Student: The target is an AsnC/Lrp transcription regulator's ligand-binding domain protein: MRAPSQRRARAVRAFVLIEAKPGKALEAAARIAKIPGVLGAWACTGPYDVIAHVEAVDMKSVGRMVANTLQKVPGIDRTITCVAI

The starting binder is a nanobody, numbered sequentially rather than by an antibody scheme: QVQLVESGGGSVQAGGSLRLSCAASGSIDDIAVYGWFRQAPGKEREGVAALVLYIGRRYYANSVKGRFTVSLDNAKNTVYLQMNSLKPEDTALYYCAASTSAGFSFEEFKKYAYWGQGTQVTVSA

Predicted structure:
Amino acid sequence: MRAPSQRRARAVRAFVLIEAKPGKALEAAARIAKIPGVLGAWACTGPYDVIAHVEAVDMKSVGRMVANTLQKVPGIDRTITCVAI
Amino acid sequence: QVQLVESGGGSVQAGGSLRLSCAASGSIDDIAVYGWFRQAPGKEREGVAALVLYIGRRYYANSVKGRFTVSLDNAKNTVYLQMNSLKPEDTALYYCAASTSAGFSFEEFKKYAYWGQGTQVTVSA
Repeated sequence: MRAPSQRRARAVRAFVLIEAKPGKALEAAARIAKIPGVLGAWACTGPYDVIAHVEAVDMKSVGRMVANTLQKVPGIDRTITCVAI
Repeated sequence: QVQLVESGGGSVQAGGSLRLSCAASGSIDDIAVYGWFRQAPGKEREGVAALVLYIGRRYYANSVKGRFTVSLDNAKNTVYLQMNSLKPEDTALYYCAASTSAGFSFEEFKKYAYWGQGTQVTVSA
């Protein structure tokens, strides 16, 4: 009985690429991981300091979560949101 | 600014039901979370239920799971708390709260959320 699940809109998922202030990546990742809708958040050694995996009910909701919740975490400079297709 | 007006409180015998309403008005387009809180005399305000809009999830305090249900009527911008199987321990002043951010700790939420004036629920044995 799996056919009905293919008719439903699924949650929108995104990866948020985050630049953090020097020394703030671990603290920011820990706080981001506790935000409802964040599936995971990791401090990284690459060109971005934190990567967050997020979900929301639609694309507008992803944007609102990033702007109103995620970007207000102390120590964050910039974010880029990559919506999964 | 956001205004929240609670209603539906009252007195009921244990085992009874009540439905609280919270009408939201003002700049509500950016609200991310609605919550219900309660405060009994001499106690700290505690979370009862929350609805996080951008993920469509509902959260409940353990003491009310299975008995209380939070919901939203988008057309009326009204949040409800359906309270069933009420117990004397549920007696409290119930508050509706709303925030544009869901990432706050409880203390930050209390500071930055919009709050209603509260509605009294009294459950007699």

Where do they meet?

Tutor: Every structure and outcome here is computed, and none is confirmed by experiment. The site combines the target's Pro36 loop, the nearby Val57 and a helical surface from Ser61 to Thr69. The binder's CDR1 meets target Arg64, CDR2 lies against target Pro36, Val57 and Met65, and CDR3 reaches target Arg31, Asn68 and Thr69.

Student: Might a mutant with Y54V and E108D bind more poorly than the starting design?

Tutor: Yes, much poorer binding is expected. CDR2's Tyr54 rests against target Pro36, Ser61 and Met65 and hydrogen-bonds to the Pro36 backbone, while CDR3's Glu108 forms a salt bridge with target Arg31. Valine lacks the ring and hydroxyl, and aspartate has less reach. The mutant has no reliable placement, and either edit could be responsible.

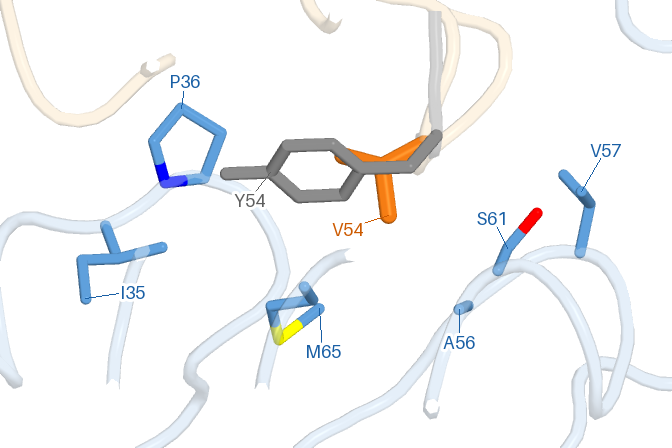
Y54V is shown with the old side chain gray, the new one orange and target residues, including Pro36, Ser61 and Met65, blue. The close-ups each come from a single predicted structure, whose polar contacts are dashed; the description keeps to bonds found in a majority of the models.

Student: Is S101Q likely to gain or lose affinity?

Tutor: It is likely to lose a great deal. Ser101 in CDR3 hydrogen-bonds to target Thr69 and the backbone of target Asn68. Glutamine is also polar, but may be too long for that spacing, and no convincing complex emerges.

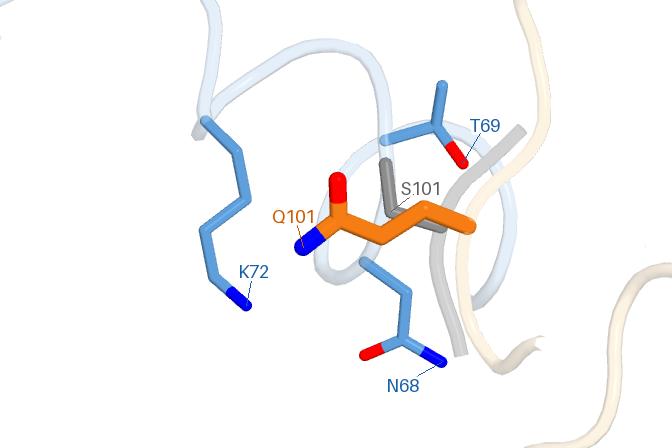
S101Q is shown beside target Asn68, Thr69 and Lys72.

Student: What is predicted for complex formation with Y54N and Y59H?

Tutor: It is predicted to be strongly disfavoured, with no dependable binding position. Within CDR2, Tyr59 only grazes target Pro36, whereas Tyr54 packs between the target's loop and helix. Replacing that ring with small, polar asparagine is the likelier cause, though the edits are not separated.

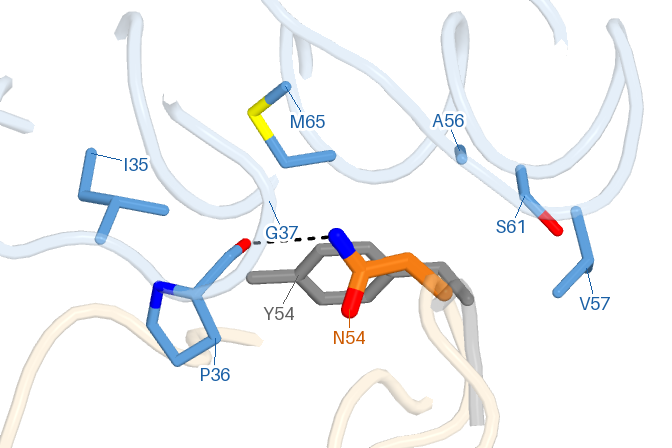
Y54N is shown among target Pro36, Val57, Ser61 and Met65.

Student: Might D30L, S101D and G103F together weaken binding?

Tutor: Yes, far weaker binding is expected. Leucine cannot keep the salt bridge from CDR1's Asp30 to target Arg64. In CDR3, aspartate puts a charge where Ser101 bonds to the target backbone, and phenylalanine adds bulk where Gly103 skims target Arg31, Ile35 and Thr69. The mutant cannot be placed reliably, and no single edit can be blamed.

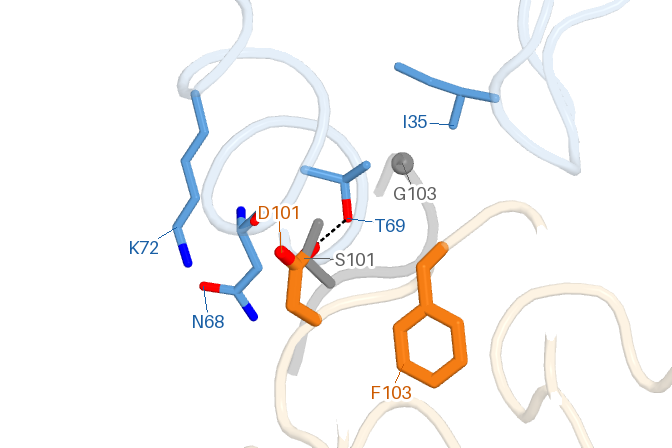
S101D and G103F are shown with target Ile35, Asn68, Thr69 and Lys72.

Student: Assess whether G56D gains or loses affinity.

Tutor: It is likely to gain affinity, so this mutant becomes the current lead. Gly56 in CDR2 brushes target Val57, and Asp56 brushes target Pro4 as well. Such faint contacts do not explain the gain.

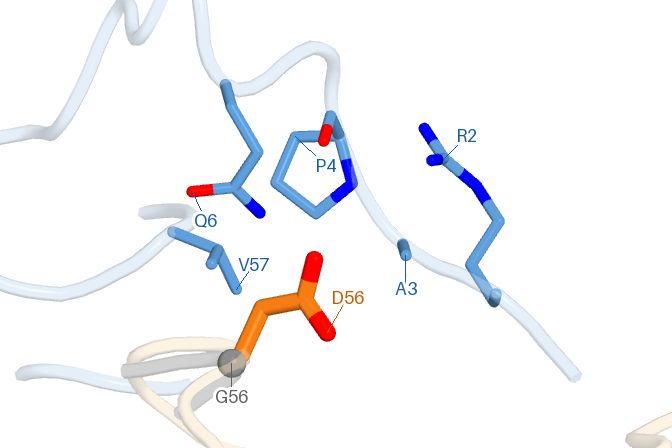
G56D is shown near target Arg2, Pro4 and Val57.

Student: Predict how F104V affects complex formation for that lead.

Tutor: It is predicted to be strongly disfavoured. CDR3's Phe104 lies against target Ile35, Lys72 and Val73, a largely hydrophobic patch if you include the lysine's carbon chain. With valine, no trustworthy arrangement appears; its short, branched side chain may suit this spot poorly.

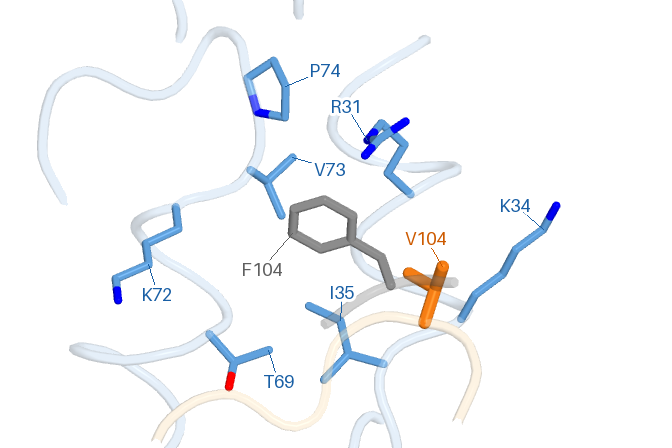
F104V is shown with target Arg31, Ile35, Lys72 and Val73.

Student: Would F104G with E108D be expected to bind more poorly?

Tutor: Yes, it should bind less well than the current lead. Binder Gly104 loses the hydrophobic packing, and binder Asp108 loses the salt bridge to target Arg31. The drop is milder than with F104V, so side-chain size alone cannot explain both results.

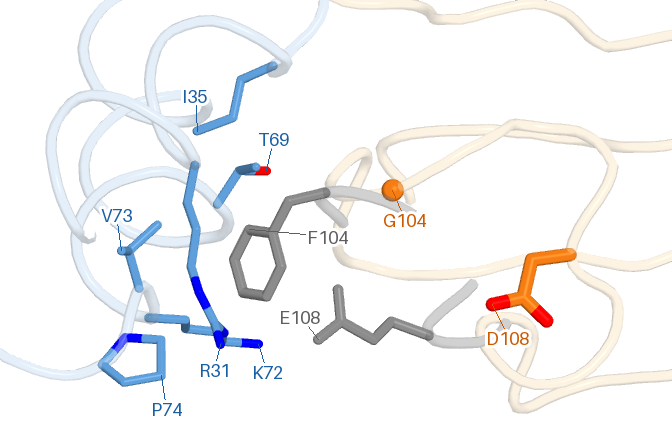
F104G and E108D are shown with target Arg31, Ile35, Lys72 and Val73.

Student: Is affinity likely to rise or fall with V52P and R57A?

Tutor: It is likely to fall sharply, and the binder's position becomes uncertain. In CDR2, Val52 packs against target Pro36, and Arg57 forms a salt bridge with target Glu55. Alanine removes that charge and proline may distort the backbone, so either could matter.

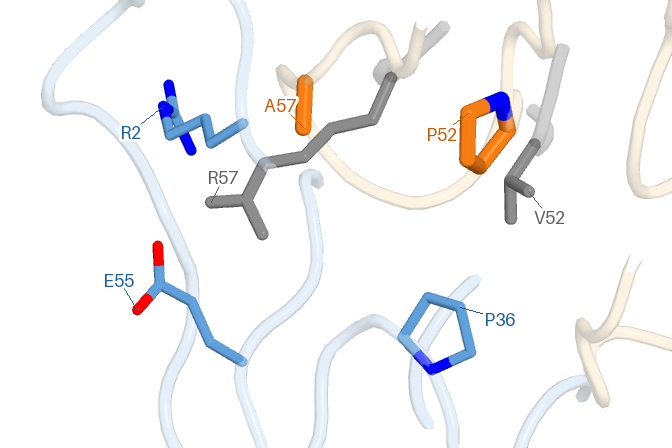
R57A and V52P are shown with target Arg2, Pro36 and Glu55.

Student: How should T100E with G103L affect complex formation?

Tutor: It is predicted to be favoured, and both CDR3 edits join the current lead. Where glycine makes only glancing contact, Leu103 packs against target Arg31, Ile35, Lys72 and Val73, and its backbone hydrogen-bonds to that arginine. Binder Glu100, like the threonine it replaces, hardly engages, and binder Glu108 loses its salt bridge. Filling the hydrophobic patch is a plausible explanation, though leucine's share is not isolated.

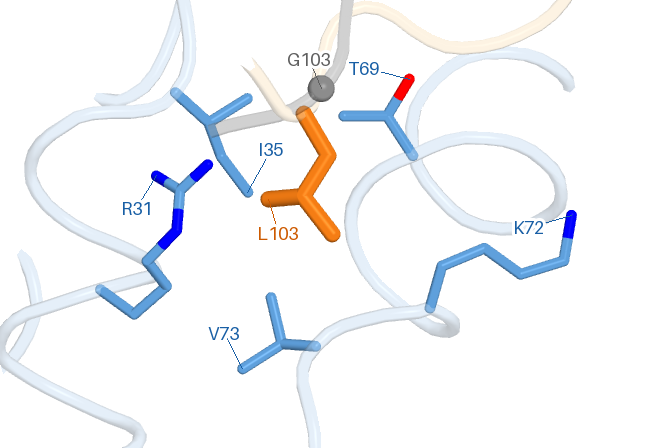
G103L is shown among target Arg31, Ile35, Lys72 and Val73.

Student: Might S101T with L103G bind more poorly?

Tutor: Yes, poorer binding is expected. Binder Thr101 rests against target Thr69 instead of bonding to the backbone of target Asn68, and binder Gly103 merely grazes target Pro36. The binder's Phe104 picks up packing with target Arg31 and Val73, but apparently does not compensate.

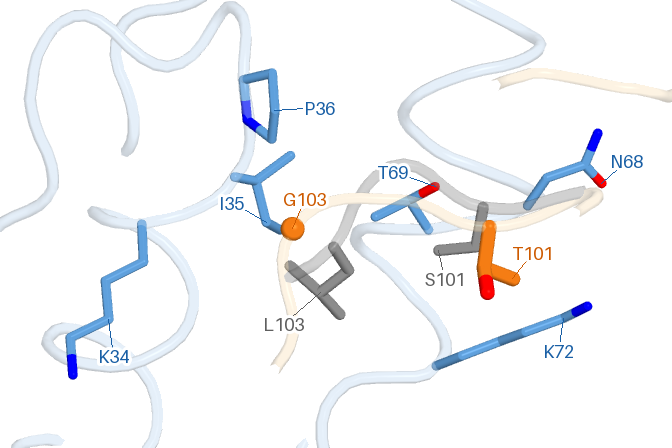
L103G and S101T are shown near target Ile35, Pro36, Asn68 and Thr69, with the old binder laid onto the new pose.

Student: Assess the likely effect of I55K on affinity.

Tutor: A large loss is likely. CDR2's Ile55 sits against target Gly37, Glu55 and Ala56. Lysine might seem a natural partner for that glutamate, yet the mutant finds no credible placement. The position probably prefers compact, nonpolar packing to a long, charged chain.

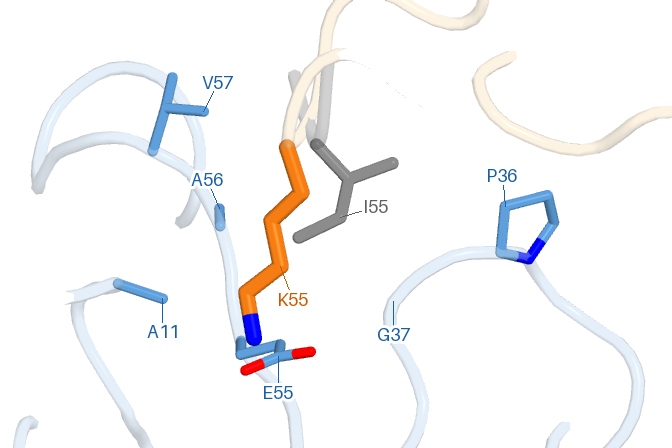
I55K is shown near target Gly37, Glu55 and Ala56, with the mutant laid onto the earlier design's pose.

Student: What does F109Y do to complex formation?

Tutor: It is predicted to leave it about the same. Neither ring at this CDR3 position makes lasting contact with the target, and the current lead keeps phenylalanine.

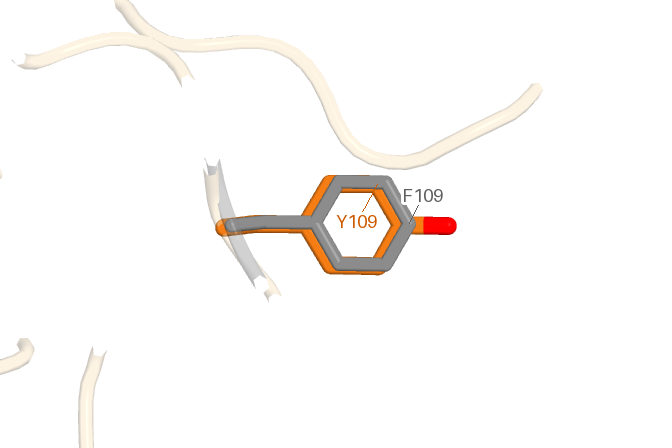
F109Y is shown with no target residue close enough to draw.

Student: Should we expect poorer binding from D30W, E100Y and A102T?

Tutor: Yes, it should be much poorer, with no well-defined complex. Tryptophan forfeits binder Asp30's salt bridge to target Arg64, and tyrosine replaces the lightly engaged binder Glu100. Threonine may crowd the spot where CDR3's Ala102 touches target Pro36 and bonds through its backbone to target Thr69. Their effects cannot be separated.

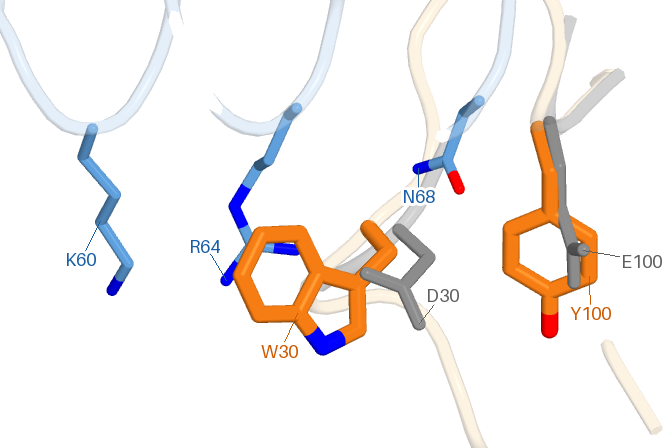
D30W and E100Y are shown near target Lys60, Arg64 and Asn68, with the mutant laid onto the earlier design's pose.

Student: Are A32N, I55V and R58P together likely to gain or lose affinity?

Tutor: They are likely to lose affinity. CDR1's Asn32 gains a hydrogen bond to target Arg64 where alanine has no stable contact, but binder Val55 only skims the surface that isoleucine packs against. Binder position 58 stays off the target either way, although proline there could reshape CDR2.

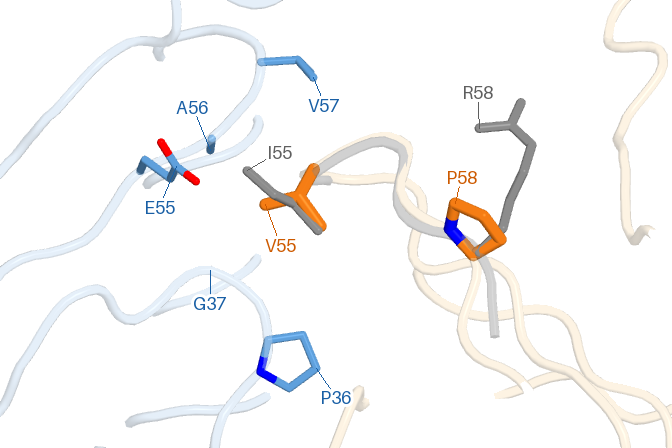
I55V and R58P are shown with target Gly37, Glu55, Ala56 and Val57.

Student: Predict the effect of Y54L on complex formation.

Tutor: It is predicted to be strongly disfavoured. Binder Leu54 keeps tyrosine's backbone pairing with target Val57 and packs against target Ser61, Arg64 and Met65. However, it neither hydrogen-bonds to target Pro36 nor packs against it, and contacts shift at binder Ile55 and Leu103. This lone edit suggests that hydrophobicity is not enough here: tyrosine's ring, its hydroxyl or both matter.

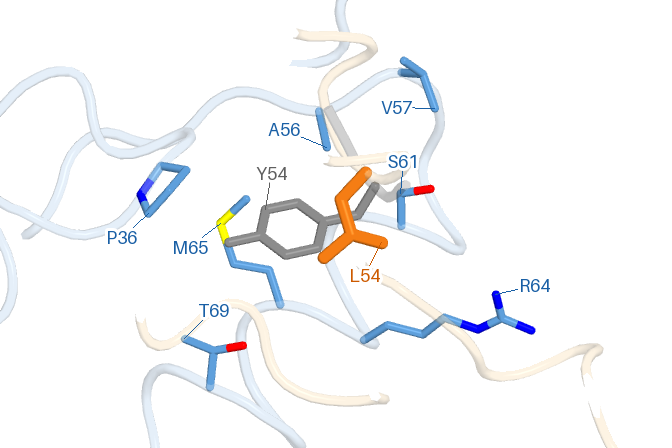
Y54L is shown among target Pro36, Val57, Ser61, Arg64 and Met65.

Student: Might A32N with L53T weaken binding?

Tutor: Yes, weaker binding is expected. Binder Asn32 hydrogen-bonds to target Arg64 and Thr69. CDR2's Thr53, replacing a leucine that grazes target Val57, also bonds to that arginine. Meanwhile, binder Asp29 and Asp30 lose their hold on it. New links from binder Asp30 to target Asn68 and binder Glu100 to target Lys72 seem not to repay the exchange.

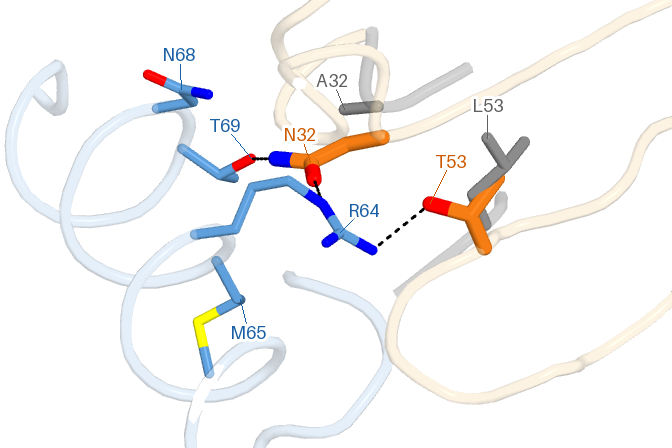
A32N and L53T are shown with target Arg64, Met65, Asn68 and Thr69.

Student: Assess whether A32N, I55V and F104G together gain or lose affinity.

Tutor: They are likely to gain affinity, and all enter the current lead. Binder Asn32 hydrogen-bonds to target Thr69 and the backbone of target Arg64, while binder Val55 packs against target Pro36 and Glu55. Binder Phe104 only brushes target Arg31 now that its neighbour Leu103 covers the patch, so its ring may be dispensable.

Elsewhere, binder Glu100 gains a salt bridge to target Lys72, binder Asp30 trades its salt bridge for a backbone bond to target Asn68, and binder Ser101 loses its bond to that asparagine. Each edit also occurs in a poorer mutant, so the credit belongs to the combination.

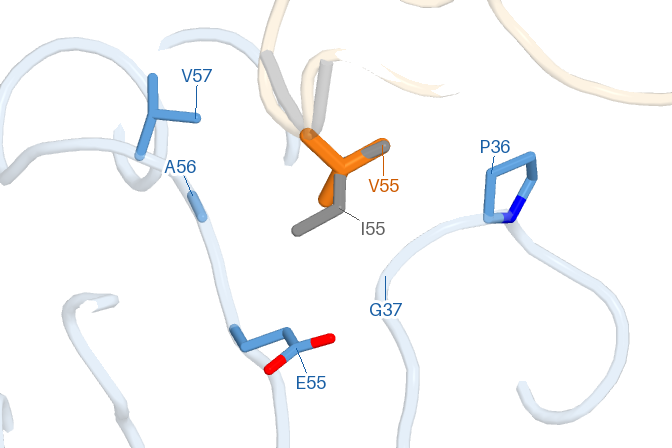
I55V is shown beside target Pro36, Gly37, Glu55 and Ala56.

Student: What is predicted for complex formation with F106W?

Tutor: It is predicted to be disfavoured, so Phe106 stays. Neither side chain at this CDR3 position steadily touches the target, yet binder Asn32 loses its bond to target Thr69, and binder Leu103 its packing with target Val73. The larger ring may shift the loops indirectly.

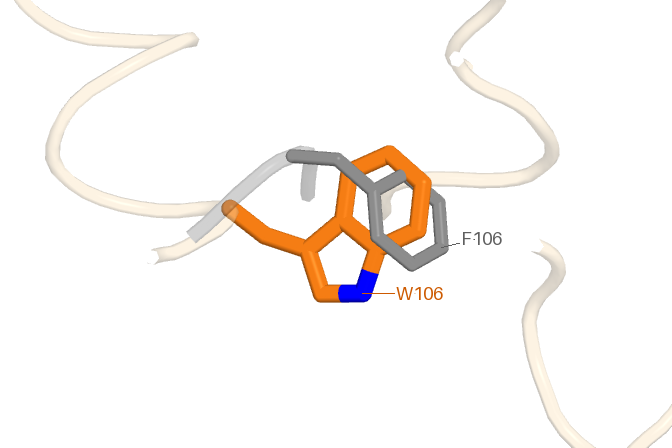
F106W is shown with no target residue near enough to draw.

Student: Which design comes out best overall?

Tutor: The one carrying A32N, I55V, G56D, T100E, G103L and F104G. It is predicted to bind far better than the start, with moderate confidence in its modelled interface.

Its sequence is: QVQLVESGGGSVQAGGSLRLSCAASGSIDDINVYGWFRQAPGKEREGVAALVLYVDRRYYANSVKGRFTVSLDNAKNTVYLQMNSLKPEDTALYYCAASESALGSFEEFKKYAYWGQGTQVTVSA

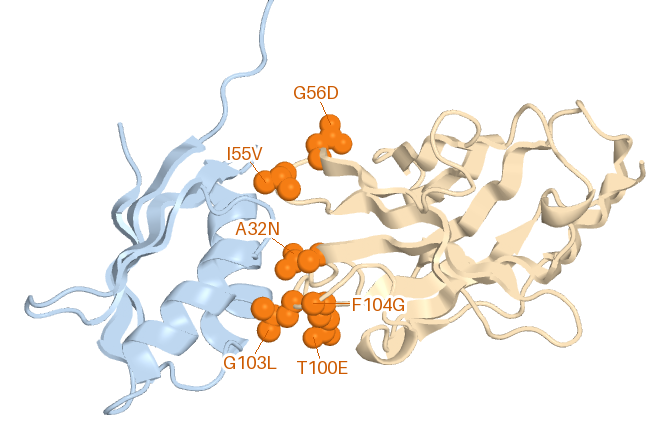
The whole final complex is shown with the target pale blue, the binder pale orange and side chains that differ from the start as orange spheres.

Student: So what does this target want from a binder?

Tutor: The predictions favour a tyrosine at binder position 54, spanning target Pro36 and Met65 while its backbone pairs with target Val57. Around it, they favour compact, nonpolar side chains at binder positions 52 and 55. They also favour hydrophobic cover for target Ile35, Lys72 and Val73, supplied first by binder Phe104 and later by binder Leu103.

The favoured design matches charges too: binder Asp29 with target Arg64, binder Arg57 with target Glu55, and binder Glu100 with target Lys72. The binder's Asn32 and the backbone of its Ala102 hydrogen-bond to target Thr69, and its Asp56 helps for reasons the contacts leave unclear.

On the binder, the predictions argue against smaller replacements for Tyr54, lysine at 55, glutamine at 101, tryptophan at 106, and removing Phe104 before anything else covers its patch. Prolines in CDR2 are suspect, though they appear only alongside other edits. Extra hydrogen bonds alone do not ensure better predicted binding, so weigh each against the contacts it displaces.